The target is a DUF1826 domain-containing protein from Nitrosomonas sp., or possibly one domain of it. Its binding site spans several strands and their neighbouring loops, mixing charged side chains with a few hydrophobic ones.

Target sequence: MQTYPATDHLLNQVTSAQSTYVTGCAPEVLAQIYDMQINMCILQRSIAPDVRMYAAFLQQEYVDYQLIRRVNIPSVVDVLMGSLPAHSMRVSFIEDVAMAVDMFSCLFDLDHAGLRLLVLNKTMCPRFHADKVPCRLVTTYAGKGTEWLDREGIDRSALGTSEEPIVEHDLIQHLSEGDIALLKGDGWEGNEGSGVIHRSPYLNDNETRLLLTLDFV

The starting design is a helical minibinder of 90 residues: MAKDDREFQEAIARLFPGEDEELKRLMEEAKRLFEKAEEVKGESKEEREKVDIEIQLVLYQISLIAEHMVDPMDNELKKYMKKRRKHRKD

Here is the predicted structure of the unmutated complex.
Amino acid sequence: MQTYPATDHLLNQVTSAQSTYVTGCAPEVLAQIYDMQINMCILQRSIAPDVRMYAAFLQQEYVDYQLIRRVNIPSVVDVLMGSLPAHSMRVSFIEDVAMAVDMFSCLFDLDHAGLRLLVLNKTMCPRFHADKVPCRLVTTYAGKGTEWLDREGIDRSALGTSEEPIVEHDLIQHLSEGDIALLKGDGWEGNEGSGVIHRSPYLNDNETRLLLTLDFV
Amino acid sequence: MAKDDREFQEAIARLFPGEDEELKRLMEEAKRLFEKAEEVKGESKEEREKVDIEIQLVLYQISLIAEHMVDPMDNELKKYMKKRRKHRKD
Repeated sequence: MQTYPATDHLLNQVTSAQSTYVTGCAPEVLAQIYDMQINMCILQRSIAPDVRMYAAFLQQEYVDYQLIRRVNIPSVVDVLMGSLPAHSMRVSFIEDVAMAVDMFSCLFDLDHAGLRLLVLNKTMCPRFHADKVPCRLVTTYAGKGTEWLDREGIDRSALGTSEEPIVEHDLIQHLSEGDIALLKGDGWEGNEGSGVIHRSPYLNDNETRLLLTLDFV
Repeated sequence: MAKDDREFQEAIARLFPGEDEELKRLMEEAKRLFEKAEEVKGESKEEREKVDIEIQLVLYQISLIAEHMVDPMDNELKKYMKKRRKHRKD
């Protein structure tokens, strides 16, 4: 087994000698996105019951909901209080979103982040693609998580065509509900043409999904 | 040559039927907001910042749509350039 620099912050991570992603339960895992060999960081967590309750409310009552805003750490709570439907658990949900904005903004030293919160009732981006931005945060508060590919067994030349970039379906990885993931895109300096390949999960007629994304702006 | 150009434009249009219309709408809104930014240059800092916030939000929305267009457009461009090279040699 190859060890990371032995003295520190990498000892509790899932390791693979060939992996271009890391996963862990401590927020520090997200900082690994600055490693040139790491394309994707996954912070595993359980969503608090109050947050899950609001997510279910939004998902059930507002099936085409879309919120797109520019936010920063000082303003995000007020912006969301003015935008999100009223519910007794709304404050708990907003605090969870604000925590994600805080982590993303601090990690990348951003004055503002682009925030997109969507209730999806159809498969939004069914084809595998790589983002053209430097990095995107994604998390699914309710429903199926984003599907993604590690780099083995893929044909990147299929992107943007009708062809699939994979031959075998068992190569598809799945983010879990609640996972906070950073996906490095083609726009990251030094990562051109190497962004994480991912897609939206298939949703049948009765399924919905509550998705949060954060972007550089 | 005119046939190839038309086929290319039609192929691009088929790729983004809903996104093309939304992008046009957002571009018109951006134009309106840039004109408004000129109108409020003499106004308070608060008024100028309010317009700037609206501009930045529209630009973010535009960037989200444009990002989805890159790979499909590149593939259509490669097909088009390949056809033009064949016709020029004939």

The binder's third helix lies across target strand residues including I68, R69, R70 and R116, while the start of its fourth helix meets the target loop bearing K132. Every statement about binding here, like every structure, comes from computation and not from measurement. Each variant is made from the baseline, the best design so far, and compared with it.

What does D71N do at the start of the binder's fourth helix? Predicted affinity falls sharply. D71 forms a salt bridge with target K132, and asparagine keeps its shape but loses its charge. The variant cannot be placed reliably on the target, so the lost attraction is a likely explanation only.

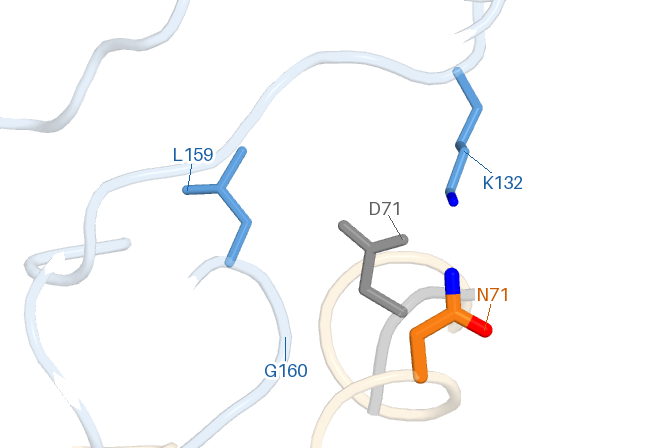
D71N is shown with target K132, L159 and G160, with the old side chain in gray, the new one in orange and target residues in blue. Dashes in these pictures mark polar contacts in a single prediction; the description keeps to bonds found in a majority of the models.

How does Q56A, in the third helix, compare? Computed binding goes down. Q56 rests against target R70, and alanine is probably too short to reach it.

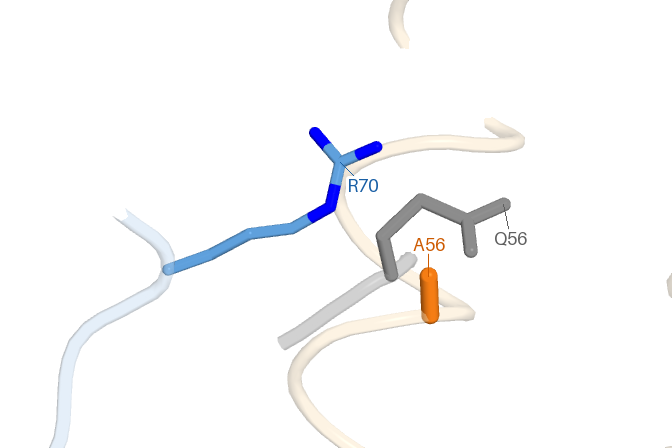
Q56A is shown beside target R70.

What follows from L64Y, further along that helix? The variant is much less likely to bind, by the model. L64 sits against target R116. No dependable pose emerges with tyrosine, whose larger ring may not fit the space.

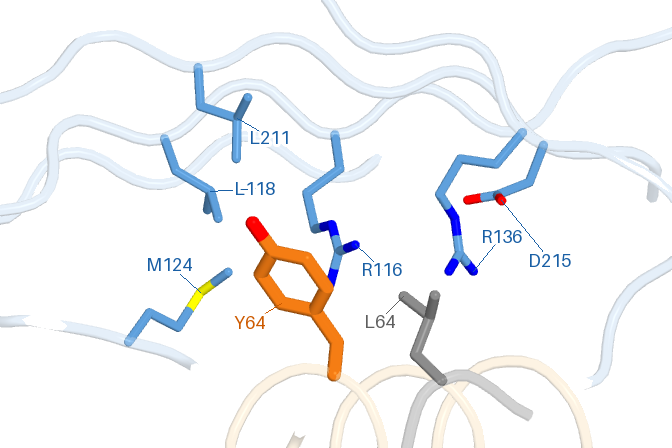
L64Y is overlaid on the baseline pose, near target R116, R136 and D215.

What happens with Q56D/L57E? Predicted binding is far weaker, and the pose is uncertain. In the baseline, Q56 touches target R70 and L57 covers target I68 and R69. Acids might seem suited to those arginines, but glutamate also takes away a hydrophobic partner for I68. This pair alone cannot show which mutation is responsible.

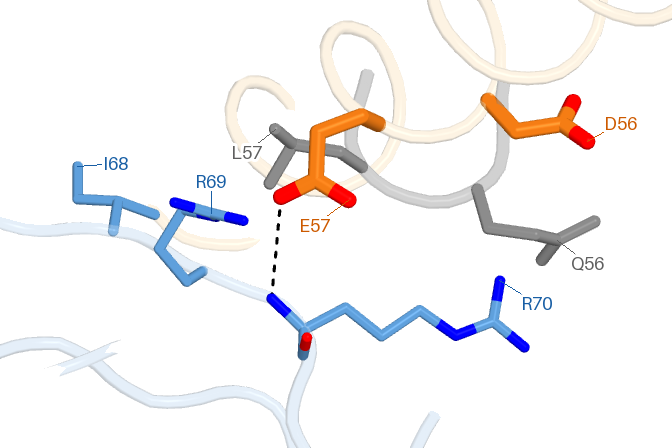
Q56D/L57E is shown with target I68, R69 and R70.

How does the binder respond to E67D, near the end of the third helix? Its predicted affinity falls. E67 forms a salt bridge with target R136 and hydrogen-bonds to the backbone of target K132. Aspartate keeps the charge but is one carbon shorter and may not reach both, though there is no reliable pose to confirm this.

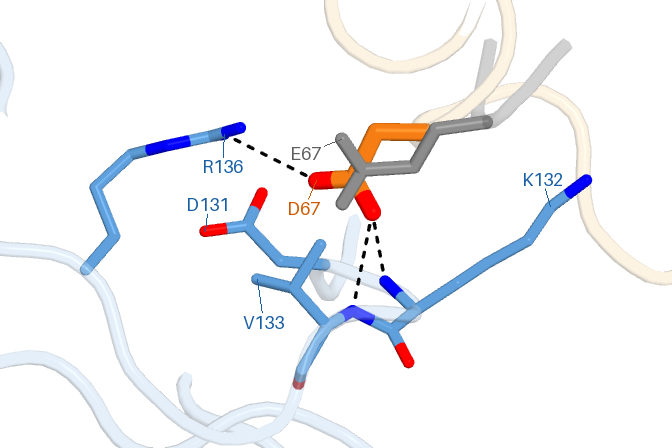
E67D is shown among target D131, K132, V133 and R136.

What is the effect of L57F/L64Q? Computed binding drops steeply, with no settled placement. L57, against target I68 and R69, becomes bulkier, while L64, against target R116, becomes polar. Either change could spoil the fit.

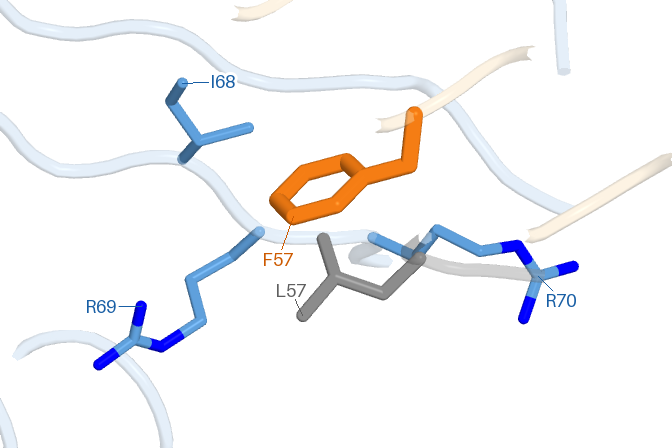
L57F is overlaid on the baseline pose beside target I68, R69 and R70.

What does D74W do in the fourth helix? Predicted affinity rises greatly, and this variant becomes the baseline. D74 has no lasting contact with the target, whereas tryptophan lies against target K132 and V133. Its broad ring plausibly buries the valine and the hydrocarbon stem of the lysine. That seems to outweigh losing binder V70's contact with K132 and binder N75's hydrogen bond to the backbone of target G160.

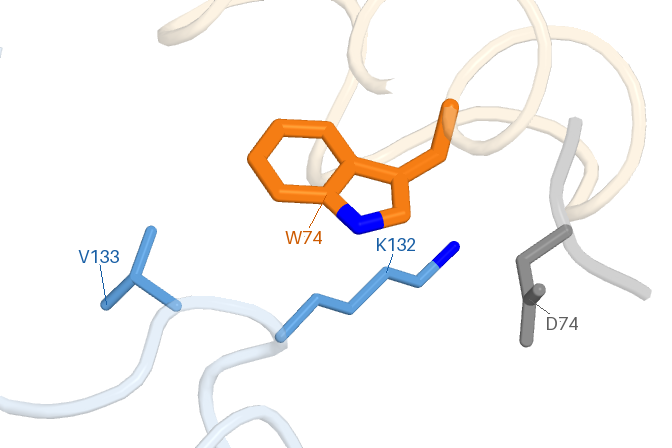
D74W is shown with target K132 and V133, the old binder overlaid on the new pose.

How does E67K fare on this baseline? By the model, it is far less likely to bind. E67 lies near the like-charged target D131, which might favor lysine, but it also pairs with target R136. Turning that attraction into repulsion probably matters more, although the variant's pose is unresolved.

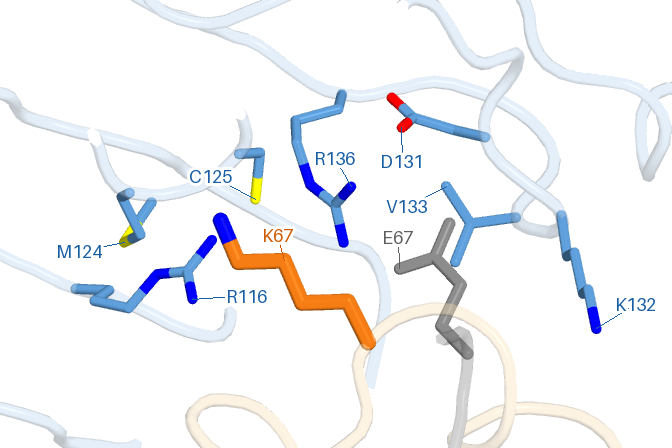
E67K is overlaid on the baseline pose near target D131, K132 and R136.

What about W74Y, exchanging one aromatic side chain for another? Predicted binding is much weaker, and no trustworthy pose results. The smaller, more polar tyrosine presumably cannot cover target K132 and V133 as tryptophan does.

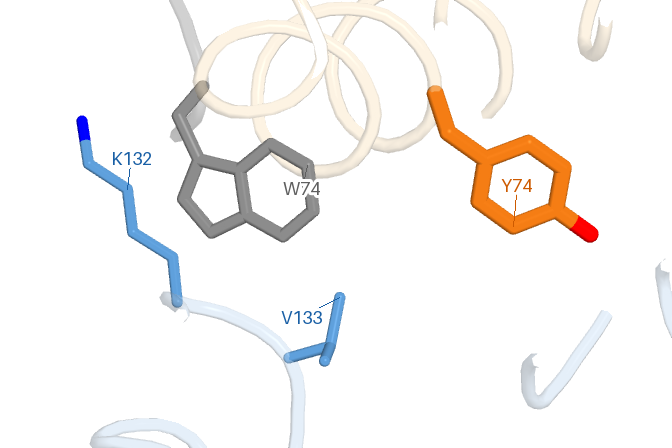
W74Y is overlaid on the baseline pose beside target K132 and V133.

What does L64Q do by itself? Computed binding goes down sharply. In this baseline L64 touches both target I68 and R116. Neither glutamine nor the earlier tyrosine gives a reliable pose, suggesting a need for a medium-sized hydrophobic residue. L64Q could therefore account for the result of L57F/L64Q, leaving the effect of L57F unknown.

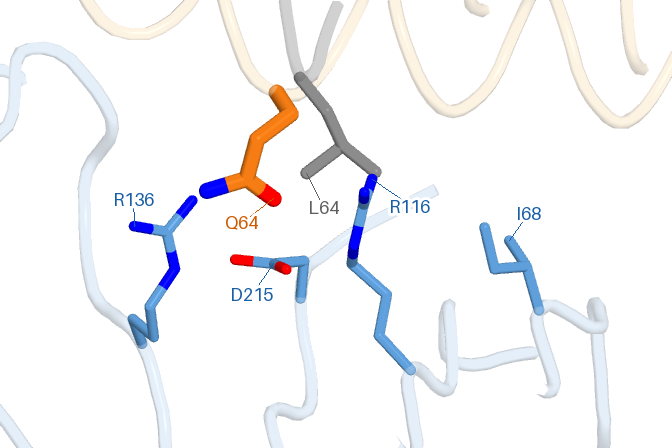
L64Q is shown with target I68, R116, R136 and D215.

And what does Q56D do by itself? Predicted binding is stronger, and the mutation joins D74W in the baseline. A hydrogen bond to target R70 becomes a salt bridge, with the packing retained. Elsewhere, binder R88 gains a hydrogen bond to the backbone of target V217, and binder K89 gains a salt bridge and hydrogen bond with target D109. This points to L57E as the harmful part of Q56D/L57E, although that pair is built on a different baseline.

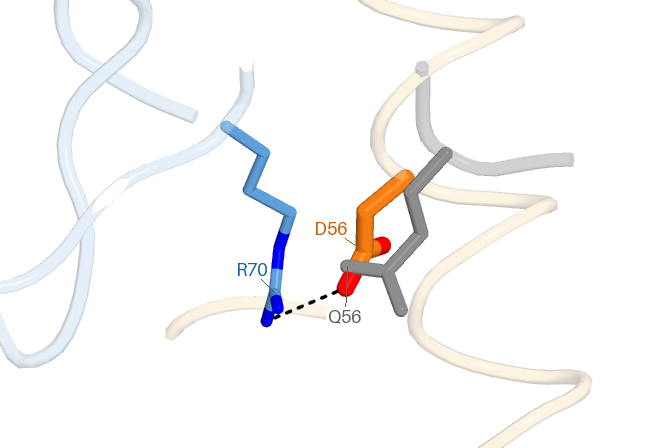
Q56D is shown beside target R70.

How does L57H compare? Predicted affinity falls a long way. Histidine keeps contact with target R69 and adds a hydrogen bond to it, but loses target I68. The new contacts of binder R88 and K89 also vanish, while binder Y60 and M69 gain contacts with target R69 and K132, respectively. These gains apparently cannot replace leucine's hydrophobic cover of I68.

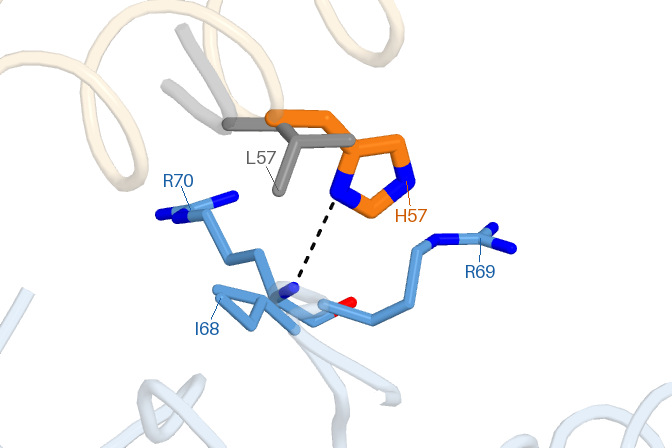
L57H is shown with target I68, R69 and R70.

What comes of Y60R, in the middle of the third helix? The model makes this variant much less likely to bind. Y60 nestles among target I68, G114, D215 and V217, hydrogen-bonding to D215 and the G114 backbone. Arginine could in principle pair with D215, but the binder adopts a different pose in which R60 touches only V217. The site seems to suit a ring tipped with a hydroxyl.

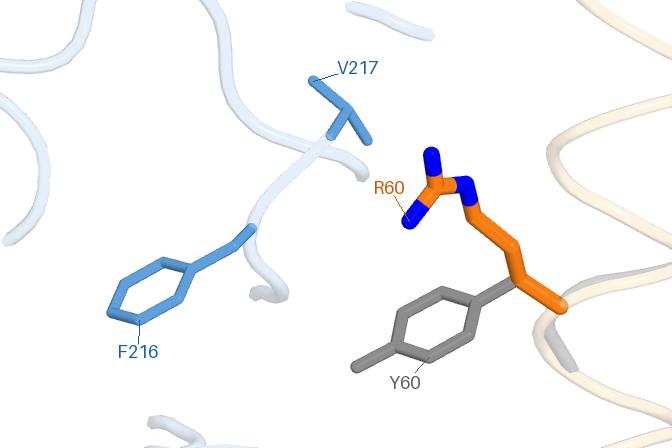
Y60R is shown with target F216 and V217, the old binder overlaid on the new pose.

What happens with A2S/M81K, in the first and fourth helices? Computed binding is far lower, and the placement is uncertain. A2 makes no consistent target contact, while M81 leans on target V217. A charge beside that valine is the more obvious suspect, but neither mutation is tested alone.

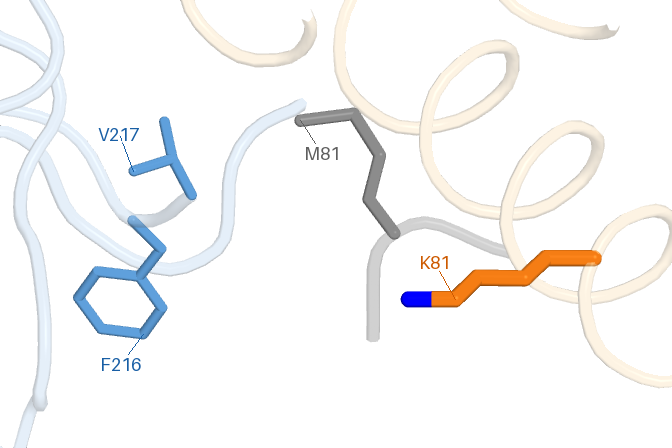
M81K is overlaid on the baseline pose near target F216 and V217.

How does E67K fare with Q56D now present? Predicted affinity again falls steeply, without a dependable pose. Baseline E67 still holds target R136 and the K132 backbone, so the same charge argument probably applies.

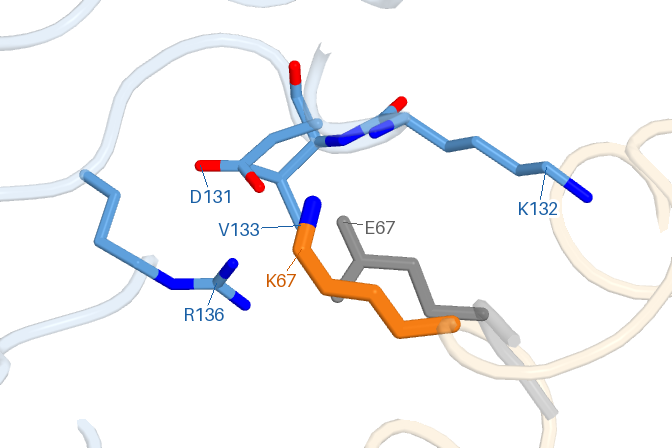
E67K is overlaid on the baseline pose among target D131, K132, V133 and R136.

What does I53D/Q61K do in the third helix? Computed binding goes up, and both mutations enter the baseline. I53 merely rests on target R70, whereas D53 forms a salt bridge with it. Q61 only grazes target I68, whereas K61 packs against it, probably through its hydrocarbon stem. The backbone of binder M69 gains a hydrogen bond to target K132, while binder R88 and K89 let go of target V217 and D109. Either mutation, or both, may supply the gain.

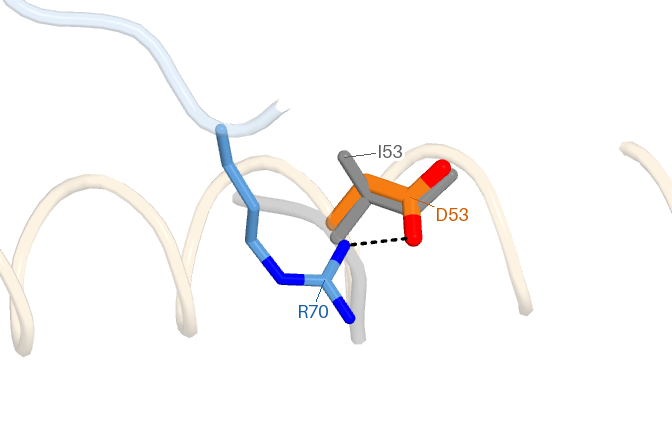
I53D is shown beside target R70.

What is the result of D53Y? Predicted binding is weaker. Tyrosine lies against target R70 and hydrogen-bonds to its backbone, but gives up the salt bridge. Binder M69 loses its hydrogen bond, though binder R85 and R88 pick up target V217 and D111, respectively. Charge pairing appears more useful than bulk at this position.

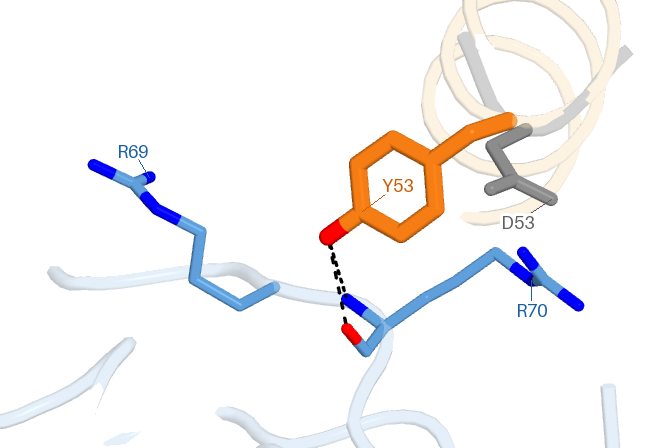
D53Y is shown with target R69 and R70.

How does H87R, late in the fourth helix, compare? Predicted affinity is essentially unchanged, and the baseline keeps H87. Neither side chain makes lasting contact with the target.

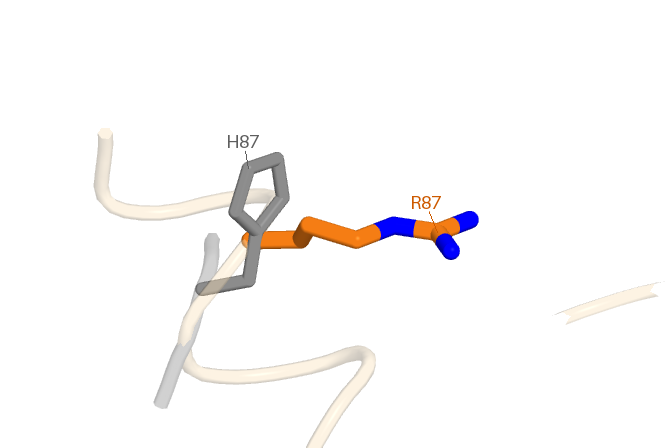
H87R is shown with no target residue close enough to draw.

The best design overall carries I53D/Q56D/Q61K/D74W. Its interface is modelled with confidence, and its predicted binding is far stronger than that of the starting design.

Its sequence is: MAKDDREFQEAIARLFPGEDEELKRLMEEAKRLFEKAEEVKGESKEEREKVDDEIDLVLYKISLIAEHMVDPMWNELKKYMKKRRKHRKD

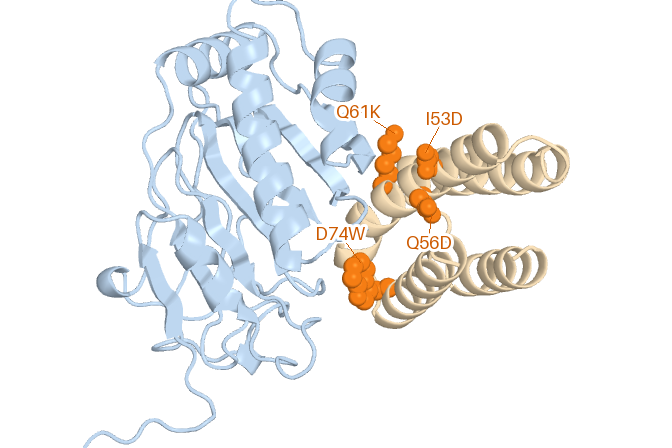
The whole complex is shown with the target in pale blue, the binder in pale orange and the side chains that differ from the start as orange spheres.

Against this target, the predictions favor a helix with a closely fitted hydrophobic centre. Binder L57, Y60 and L64 gather around target I68, with the tyrosine also hydrogen-bonding to target G114 and D215. Binder K61 fits alongside, though its own contribution is not isolated. On the fourth helix, they favor tryptophan at binder position 74, over target K132 and V133.

Around that centre, they favor acids facing the target's basic residues: binder D53 and D56 at R70, with D53 holding the salt bridge in the best design, a full-length glutamate at position 67 for R136, and D71 for K132. They argue against neutralizing D71, shortening E67 or reversing its charge, putting polar residues at binder position 57 or 64, replacing Y60 with arginine, and using tyrosine in place of D53, L64 or W74.